The target is an IreB family regulatory phosphoprotein, or possibly one domain of it.

Target sequence: MDNSTITFSLDEVREADMKRILLTVYDALKEKGYNPISQLVGYLLSEDPTYITTHNNARSLIRRIDRDELLKAMVRSYLGE

The site is mostly helical. One stretch of the target presents acidic E12 and D17, basic R20 and nonpolar I21, and another brings in N57, L61 and R64. The binder is an antibody Fv, numbered sequentially along each chain.

Starting design: VH: DVQLQESGPSLVKPSQTLSLTCSVTGDSITNDIWSWIRKFPGNRLEYMGYVLKSGGVLYNPSLKSRISITRDTSKNQYYLDLNSVTTEDTATYYCANYLNFYWGQGTLVTVSA VL: DIVLTQSPATLSVTPGNSVSLSCRASQSVSDYLHWYQQKSHESPRLLIKFVFSRVSGIPSRFSGSGSGTDFTLSINSVETEDFGMYFCQQSQQLPETFGGGTKLEIK

Here is the predicted structure of the unmutated complex.
Amino acid sequence: MDNSTITFSLDEVREADMKRILLTVYDALKEKGYNPISQLVGYLLSEDPTYITTHNNARSLIRRIDRDELLKAMVRSYLGE
Amino acid sequence: DVQLQESGPSLVKPSQTLSLTCSVTGDSITNDIWSWIRKFPGNRLEYMGYVLKSGGVLYNPSLKSRISITRDTSKNQYYLDLNSVTTEDTATYYCANYLNFYWGQGTLVTVSA
Amino acid sequence: DIVLTQSPATLSVTPGNSVSLSCRASQSVSDYLHWYQQKSHESPRLLIKFVFSRVSGIPSRFSGSGSGTDFTLSINSVETEDFGMYFCQQSQQLPETFGGGTKLEIK
Repeated sequence: MDNSTITFSLDEVREADMKRILLTVYDALKEKGYNPISQLVGYLLSEDPTYITTHNNARSLIRRIDRDELLKAMVRSYLGE
Repeated sequence: DVQLQESGPSLVKPSQTLSLTCSVTGDSITNDIWSWIRKFPGNRLEYMGYVLKSGGVLYNPSLKSRISITRDTSKNQYYLDLNSVTTEDTATYYCANYLNFYWGQGTLVTVSA
Repeated sequence: DIVLTQSPATLSVTPGNSVSLSCRASQSVSDYLHWYQQKSHESPRLLIKFVFSRVSGIPSRFSGSGSGTDFTLSINSVETEDFGMYFCQQSQQLPETFGGGTKLEIK
């Protein structure tokens, strides 16, 4: 596998890992009685981690995601890319 | 509901190619990353490789010279080819999605003369 | 490759008692550590993701703890349906790897 193929493959895996984290954070927020979408949007707009519960270590997990890369993936998904 | 089913021969001779099919129902295989995982006698599990949403592949380096994973989106199937097998490749082979929520039932492949 | 070492290899328990299963990583996997159950003649089933988070439908008697290199799966008041193999798995680094498993059996 050449370098360009490896790089492309790792980008897809990184996006899948972001989804895995996002689903886990969503569940943690829901378990604590928040509206998960509202809290995630608040976090994305502000960079304020207190939007994200500490339950199940979700606050720490969401910080592992590059916010720019997550927004890019979400825009791509919405546009049908 | 997403379901995965492995199929293929249960017995392969040494030096031959082990070929398996995973049939996926309930979702398009273009919507996820799909993997092959094997469980050896003695309960050791090993990721073999993945086929990505783009159709690209990522292989475990320990298998890189011998493994090929492909897919047929019109049949909603993906495939494992493992070349030059030895008795050490005897294992139960599973297909699964990347997040590991959906697994096939597994198929035992024995490599022997 | 990151090696995950599970201990004990076999754990015998009377139903109703509680147990702890250990998983130790050869290098930090942060909190990218997941737990699976596999009963006889079944495929593996994801129990807990990211150390702490139970998958929907998993009973609350299952819980996870740890960080970095040392992780524990705890089963409070083991039930007869809990007997089988338990595996940890790391997703910090490719290739993703599994531990060697702990067999939970009736005493």

All structures and changes in binding described here are a computational model's predictions, not experimental observations. Each step edits the running best, initially the starting design, and is compared with it.

## Step 1: Larger nonpolar side chains

What happens with heavy-chain V57I + light-chain F52W?

Prediction: The variant is about as likely to bind, by the model, and the running best stays. Tryptophan lies against target N56 and N57 as phenylalanine did, while isoleucine only grazes target M1. The added bulk finds no new partner.

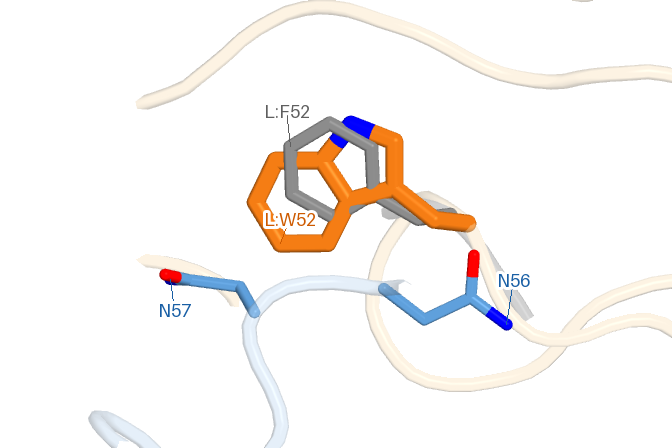
Light-chain F52W beside target N56 and N57, with the old side chain gray, the new one orange and target residues blue. Only one of the repeated predictions is pictured each time, with dashes for its possible hydrogen bonds; a bond that most other predictions lack is treated as absent in the text.

## Step 2: Rings near an arginine

How does heavy-chain L99H + light-chain S91Y fare?

Prediction: By the model, it is less likely to bind, and is dropped. Histidine keeps leucine's packing on target R20 and adds a hydrogen bond. Tyrosine gives up serine's hydrogen bond to R20 and presses against target D17 and R20 instead. Crowding is possible, but neither edit can be blamed alone.

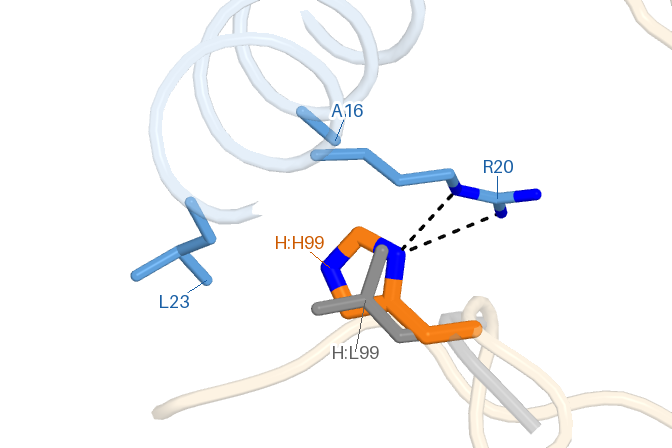
Heavy-chain L99H with target A16, R20 and L23.

## Step 3: Across four loops

What about heavy-chain L58Y + L99D with light-chain S30V + L94F?

Prediction: This variant is far less likely to bind, by the model, and is discarded. It has no reliable placement on the target, so its contacts cannot be read. Both leucines replaced by rings had brushed target V13, and valine cannot reproduce serine's hydrogen bond to target R64.

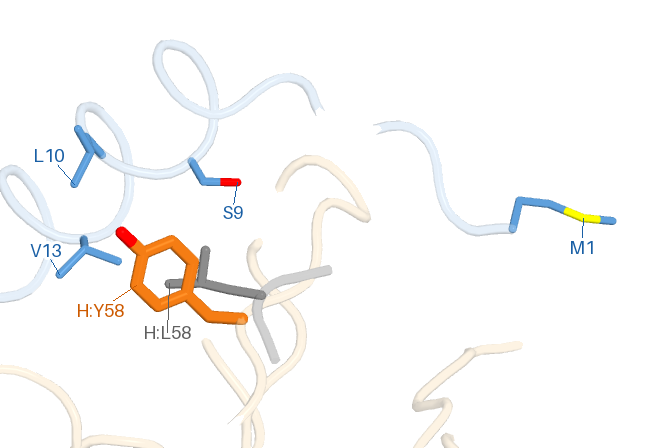
Heavy-chain L58Y with target M1, S9, L10 and V13.

## Step 4: One larger, one smaller

What comes of heavy-chain L58Y + light-chain H34S?

Prediction: The model makes binding far less likely, so neither edit stays. Leucine had skimmed target M1, S9 and V13, and histidine target R20; neither replacement holds a lasting contact. Light-chain D31 gains packing on target R64. L58Y is shared with step 3, which casts suspicion on the ring without isolating it.

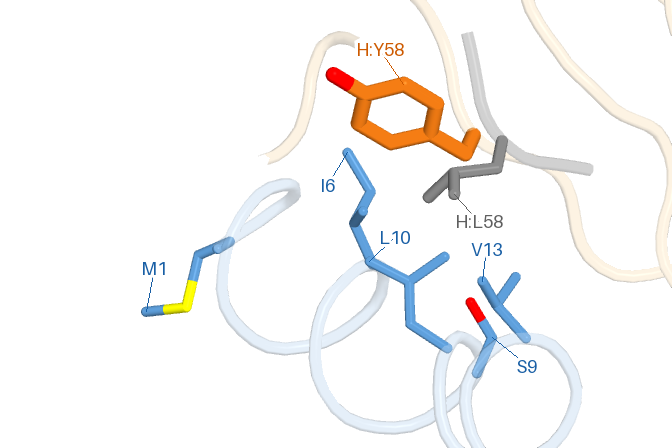
Heavy-chain L58Y among target M1, I6, S9, L10 and V13.

## Step 5: Within CDR-H2

Does heavy-chain G56S + L58I make a difference?

Prediction: It is neither more nor less likely to bind, by the model, and the running best stands. Position 56 stays clear of the target, and isoleucine retains only a light touch on target V13. Position 58 appears to accept another aliphatic side chain.

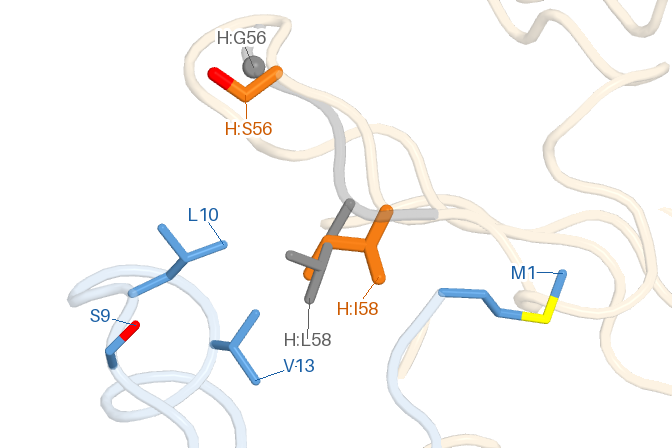
Heavy-chain L58I + G56S near target M1, S9, L10 and V13.

## Step 6: Basic residues and a glycine

Where does heavy-chain K53R with light-chain F50K + S91G + L94I lead?

Prediction: The result is much less likely to bind, by the model, with no dependable docking, and is rejected. Phenylalanine had covered target R20, I21, T24 and L61, so lysine would put a positive charge on a partly nonpolar patch beside an arginine. Glycine also removes the hydroxyl that bonded to R20. Either could contribute.

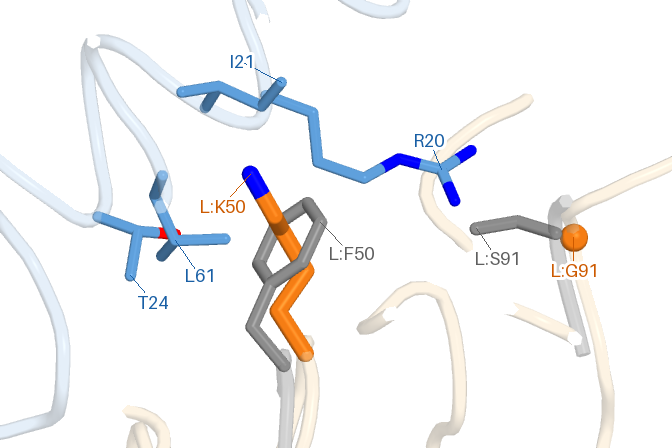
Light-chain F50K + S91G laid onto the earlier design's pose, with target R20, I21, T24 and L61.

## Step 7: Moving charges

What follows from heavy-chain V57Q with light-chain D31S + Y32E + K49Y?

Prediction: Binding becomes less likely, by the model, and the edits are set aside. Serine keeps the hydrogen bond to target N57 but loses the salt bridge to target R64. Glutamate takes up that bridge, yet abandons packing on target I21 and sits near the like-charged target D17. K49Y trades contact with target T24 and a bridge to target D27 for packing on target R20. The new bridge apparently cannot offset the rest.

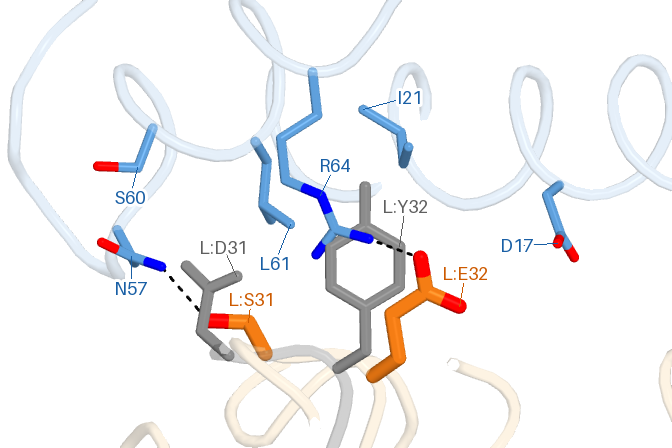
Light-chain D31S + Y32E with target D17, I21, N57, S60, L61 and R64.

## Step 8: Both chains

How does the model treat heavy-chain I33A + Y98H with light-chain D31E + S91N?

Prediction: It finds the variant far less likely to bind and cannot place it with confidence, so nothing carries forward. Tyrosine had rested on target A16 and D17 and hydrogen-bonded to D17, which the shorter histidine may not reach. The serine that bonded to target R20 also changes, so the cause remains open.

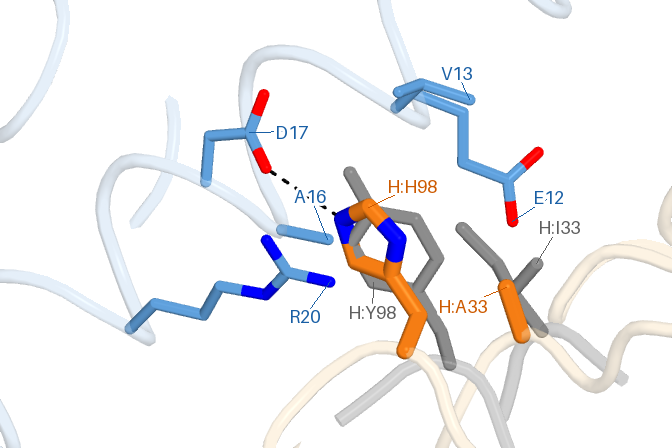
Heavy-chain Y98H + I33A with target E12, V13, A16, D17 and R20.

## Step 9: A longer acid and a charge reversal

What does light-chain D31E + E96R do?

Prediction: This pair is more likely to bind, by the model, and becomes the running best. Glutamate preserves the hydrogen bond to target N57 and the salt bridge to target R64. Position 96 switches its bridge from target R20 to target D17, and light-chain H34 now packs on R20. With opposite charges side by side, the target offers a partner for either sign. The two edits share the credit.

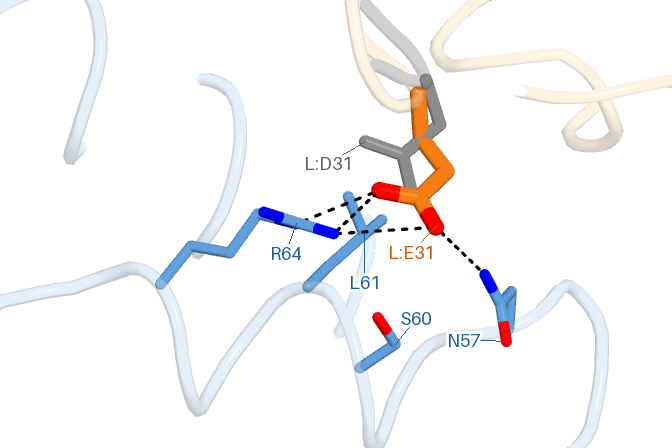
Light-chain D31E with target N57, S60, L61 and R64.

## Step 10: Rearranging arginines

And heavy-chain S54G with light-chain S30R + K49R + R96E?

Prediction: By the model, binding is about equally likely, so the running best is unchanged. Glycine retains the backbone hydrogen bond to target E12 but loses the side-chain one. Light-chain R49 keeps lysine's polar links to target T24 and D27, while light-chain R30 meets a like charge in target R64. Glutamate again bridges to target R20, close to acidic target D17. Gains and losses may cancel, but arginine at 96 does not look essential.

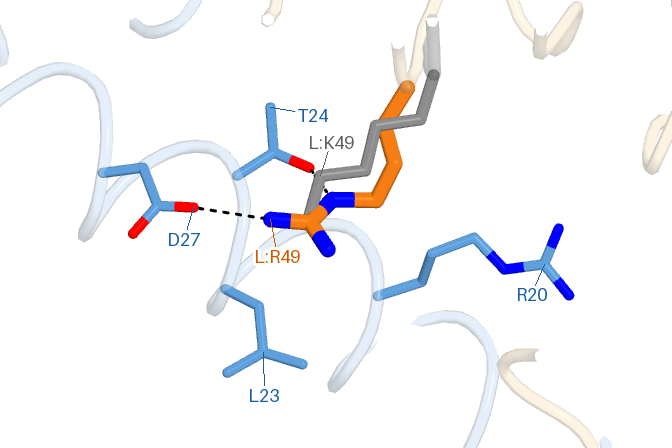
Light-chain K49R with target R20, L23, T24 and D27.

## Step 11: Two leucines

What is the effect of heavy-chain L52K + light-chain L94V?

Prediction: The design is much less likely to bind, by the model, and is dropped, with no trustworthy arrangement emerging. Heavy-chain L52 had packed against target S9 and E12. Lysine might seem a match for that acid, but could fit the space poorly. Light-chain L94 only brushed target L10, yet its replacement may matter too.

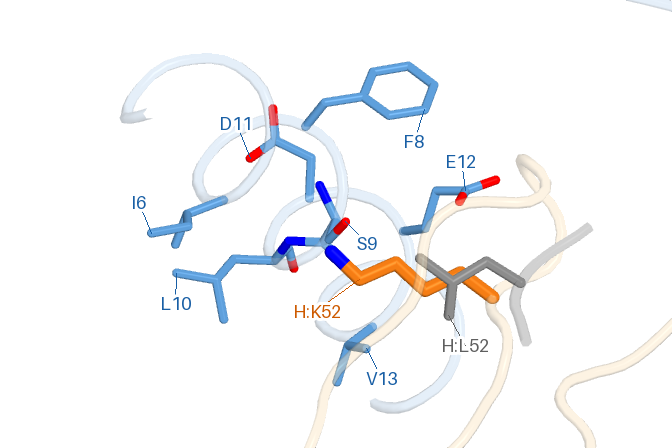
Heavy-chain L52K laid onto the earlier design's pose, with target F8, S9, L10, E12 and V13.

## Step 12: Two phenylalanines

How about heavy-chain L99F + light-chain Y32F?

Prediction: The model rates this more likely to bind, and it becomes the running best. Heavy-chain 99 still packs on target R20, and light-chain 32 on target I21 and R64. A ring can lie flat against arginine, and losing a hydroxyl may suit I21, but the largely unchanged contacts do not explain the gain.

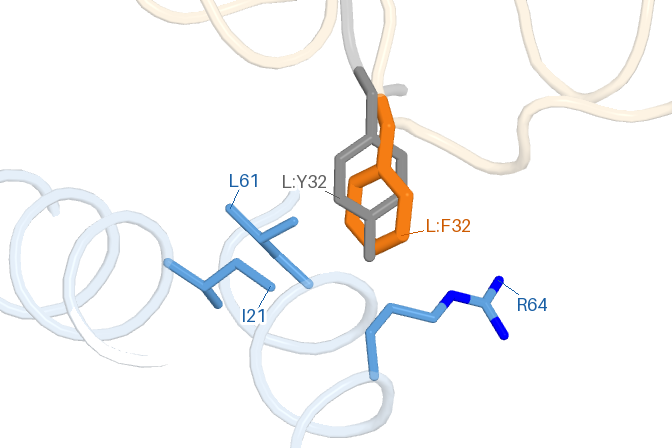
Light-chain Y32F with target I21, L61 and R64.

## Step 13: Two heavy-chain hydroxyls

What happens with heavy-chain S54N + Y98M?

Prediction: Binding is far less likely, by the model, and both edits are discarded. Asparagine retains only the backbone hydrogen bond to target E12. Methionine leaves target A16 and D17 for target V13, forfeiting the hydrogen bond to D17. Since position 54 lost its side-chain bond in step 10 without an overall cost, the tyrosine is the stronger suspect.

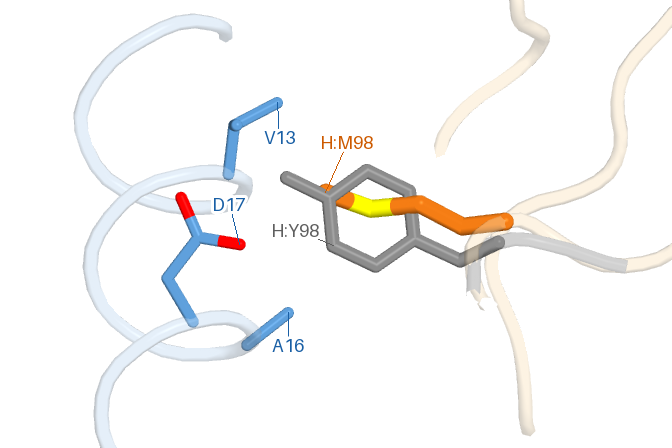
Heavy-chain Y98M with target V13, A16 and D17.

## Step 14: Three rings and an acid

What comes of heavy-chain I33F + F99E with light-chain S30F + S53W?

Prediction: The variant is less likely to bind, by the model, and is not kept. Heavy-chain F33 packs on target E12, V13 and A16, and tryptophan spreads over target T24, D27, A28, E31 and N56. However, light-chain 30 swaps its hydrogen bond to target R64 for packing, and heavy-chain E99 touches target R20 without a salt bridge. Covering polar groups without pairing them may be costly.

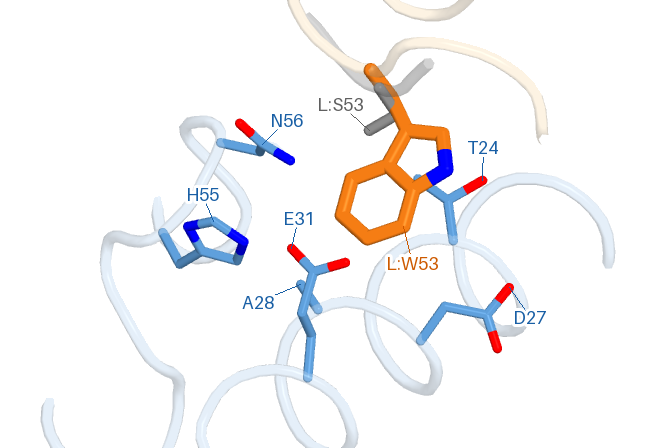
Light-chain S53W with target T24, D27, A28, E31, H55 and N56.

## Step 15: Polar replacements

How does heavy-chain V57T + F99N + F101E with light-chain Q92K fare?

Prediction: By the model, it is more likely to bind and takes over as the running best. Heavy-chain N99 keeps the packing on target R20 and adds a backbone hydrogen bond. Heavy-chain 101 loses its contact with R20, threonine only skims target M1 and S9, and lysine makes no lasting contact. Light-chain S30 also loses its bond to target R64. The new hydrogen bond may help, but no edit is isolated.

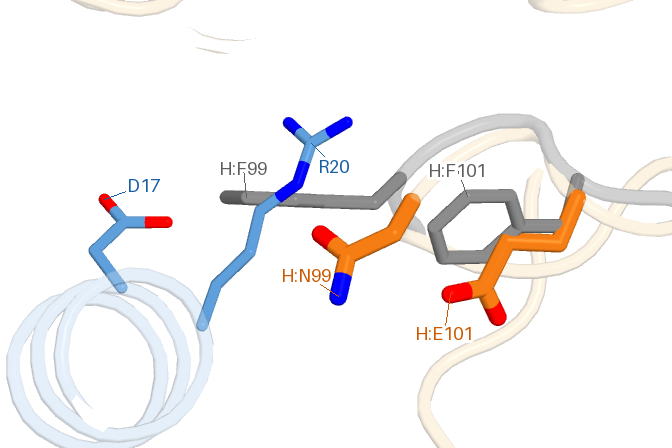
Heavy-chain F99N + F101E with target D17 and R20.

## What this target asks of a binder

The overall best carries heavy-chain V57T + L99N + F101E and light-chain D31E + Y32F + Q92K + E96R. By the model, it is far more likely to bind than the starting design, and its interface is confidently predicted.

Final design: VH: DVQLQESGPSLVKPSQTLSLTCSVTGDSITNDIWSWIRKFPGNRLEYMGYVLKSGGTLYNPSLKSRISITRDTSKNQYYLDLNSVTTEDTATYYCANYNNEYWGQGTLVTVSA VL: DIVLTQSPATLSVTPGNSVSLSCRASQSVSEFLHWYQQKSHESPRLLIKFVFSRVSGIPSRFSGSGSGTDFTLSINSVETEDFGMYFCQQSKQLPRTFGGGTKLEIK

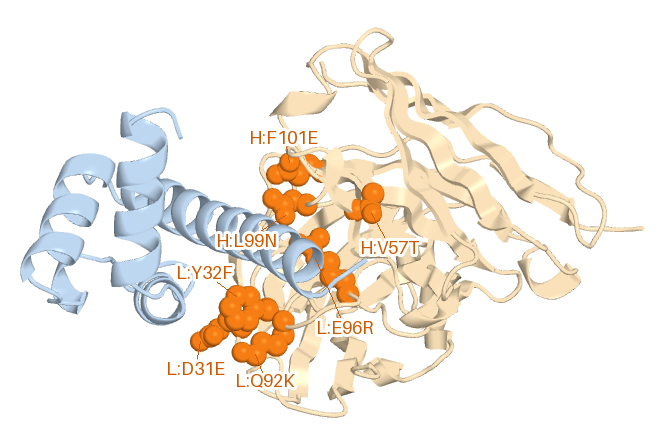
The whole final complex, with the target pale blue, the binder pale orange and side chains that differ from the start as orange spheres.

On the light chain, the predictions favor aromatic rings at 32 and 50 over target I21 and its neighbors, an acid at 31 facing target R64, and a charge at 96 paired with target D17 or R20. On the heavy chain, they favor Y98 against target D17, leucine at 52 and an aliphatic residue at 58, with the backbone of 53 and 54 bonding to target E12. Heavy-chain 99 packs on target R20, with phenylalanine or asparagine in the improved designs.

Because edits always came in groups, the cautions are provisional. The predictions argue against tyrosine at heavy-chain 58, acids at heavy-chain 99, charges at light-chain 32 or 50, and replacing heavy-chain L52 or Y98 or light-chain S91 or L94. They favor keeping polar groups paired over simply covering more of the target.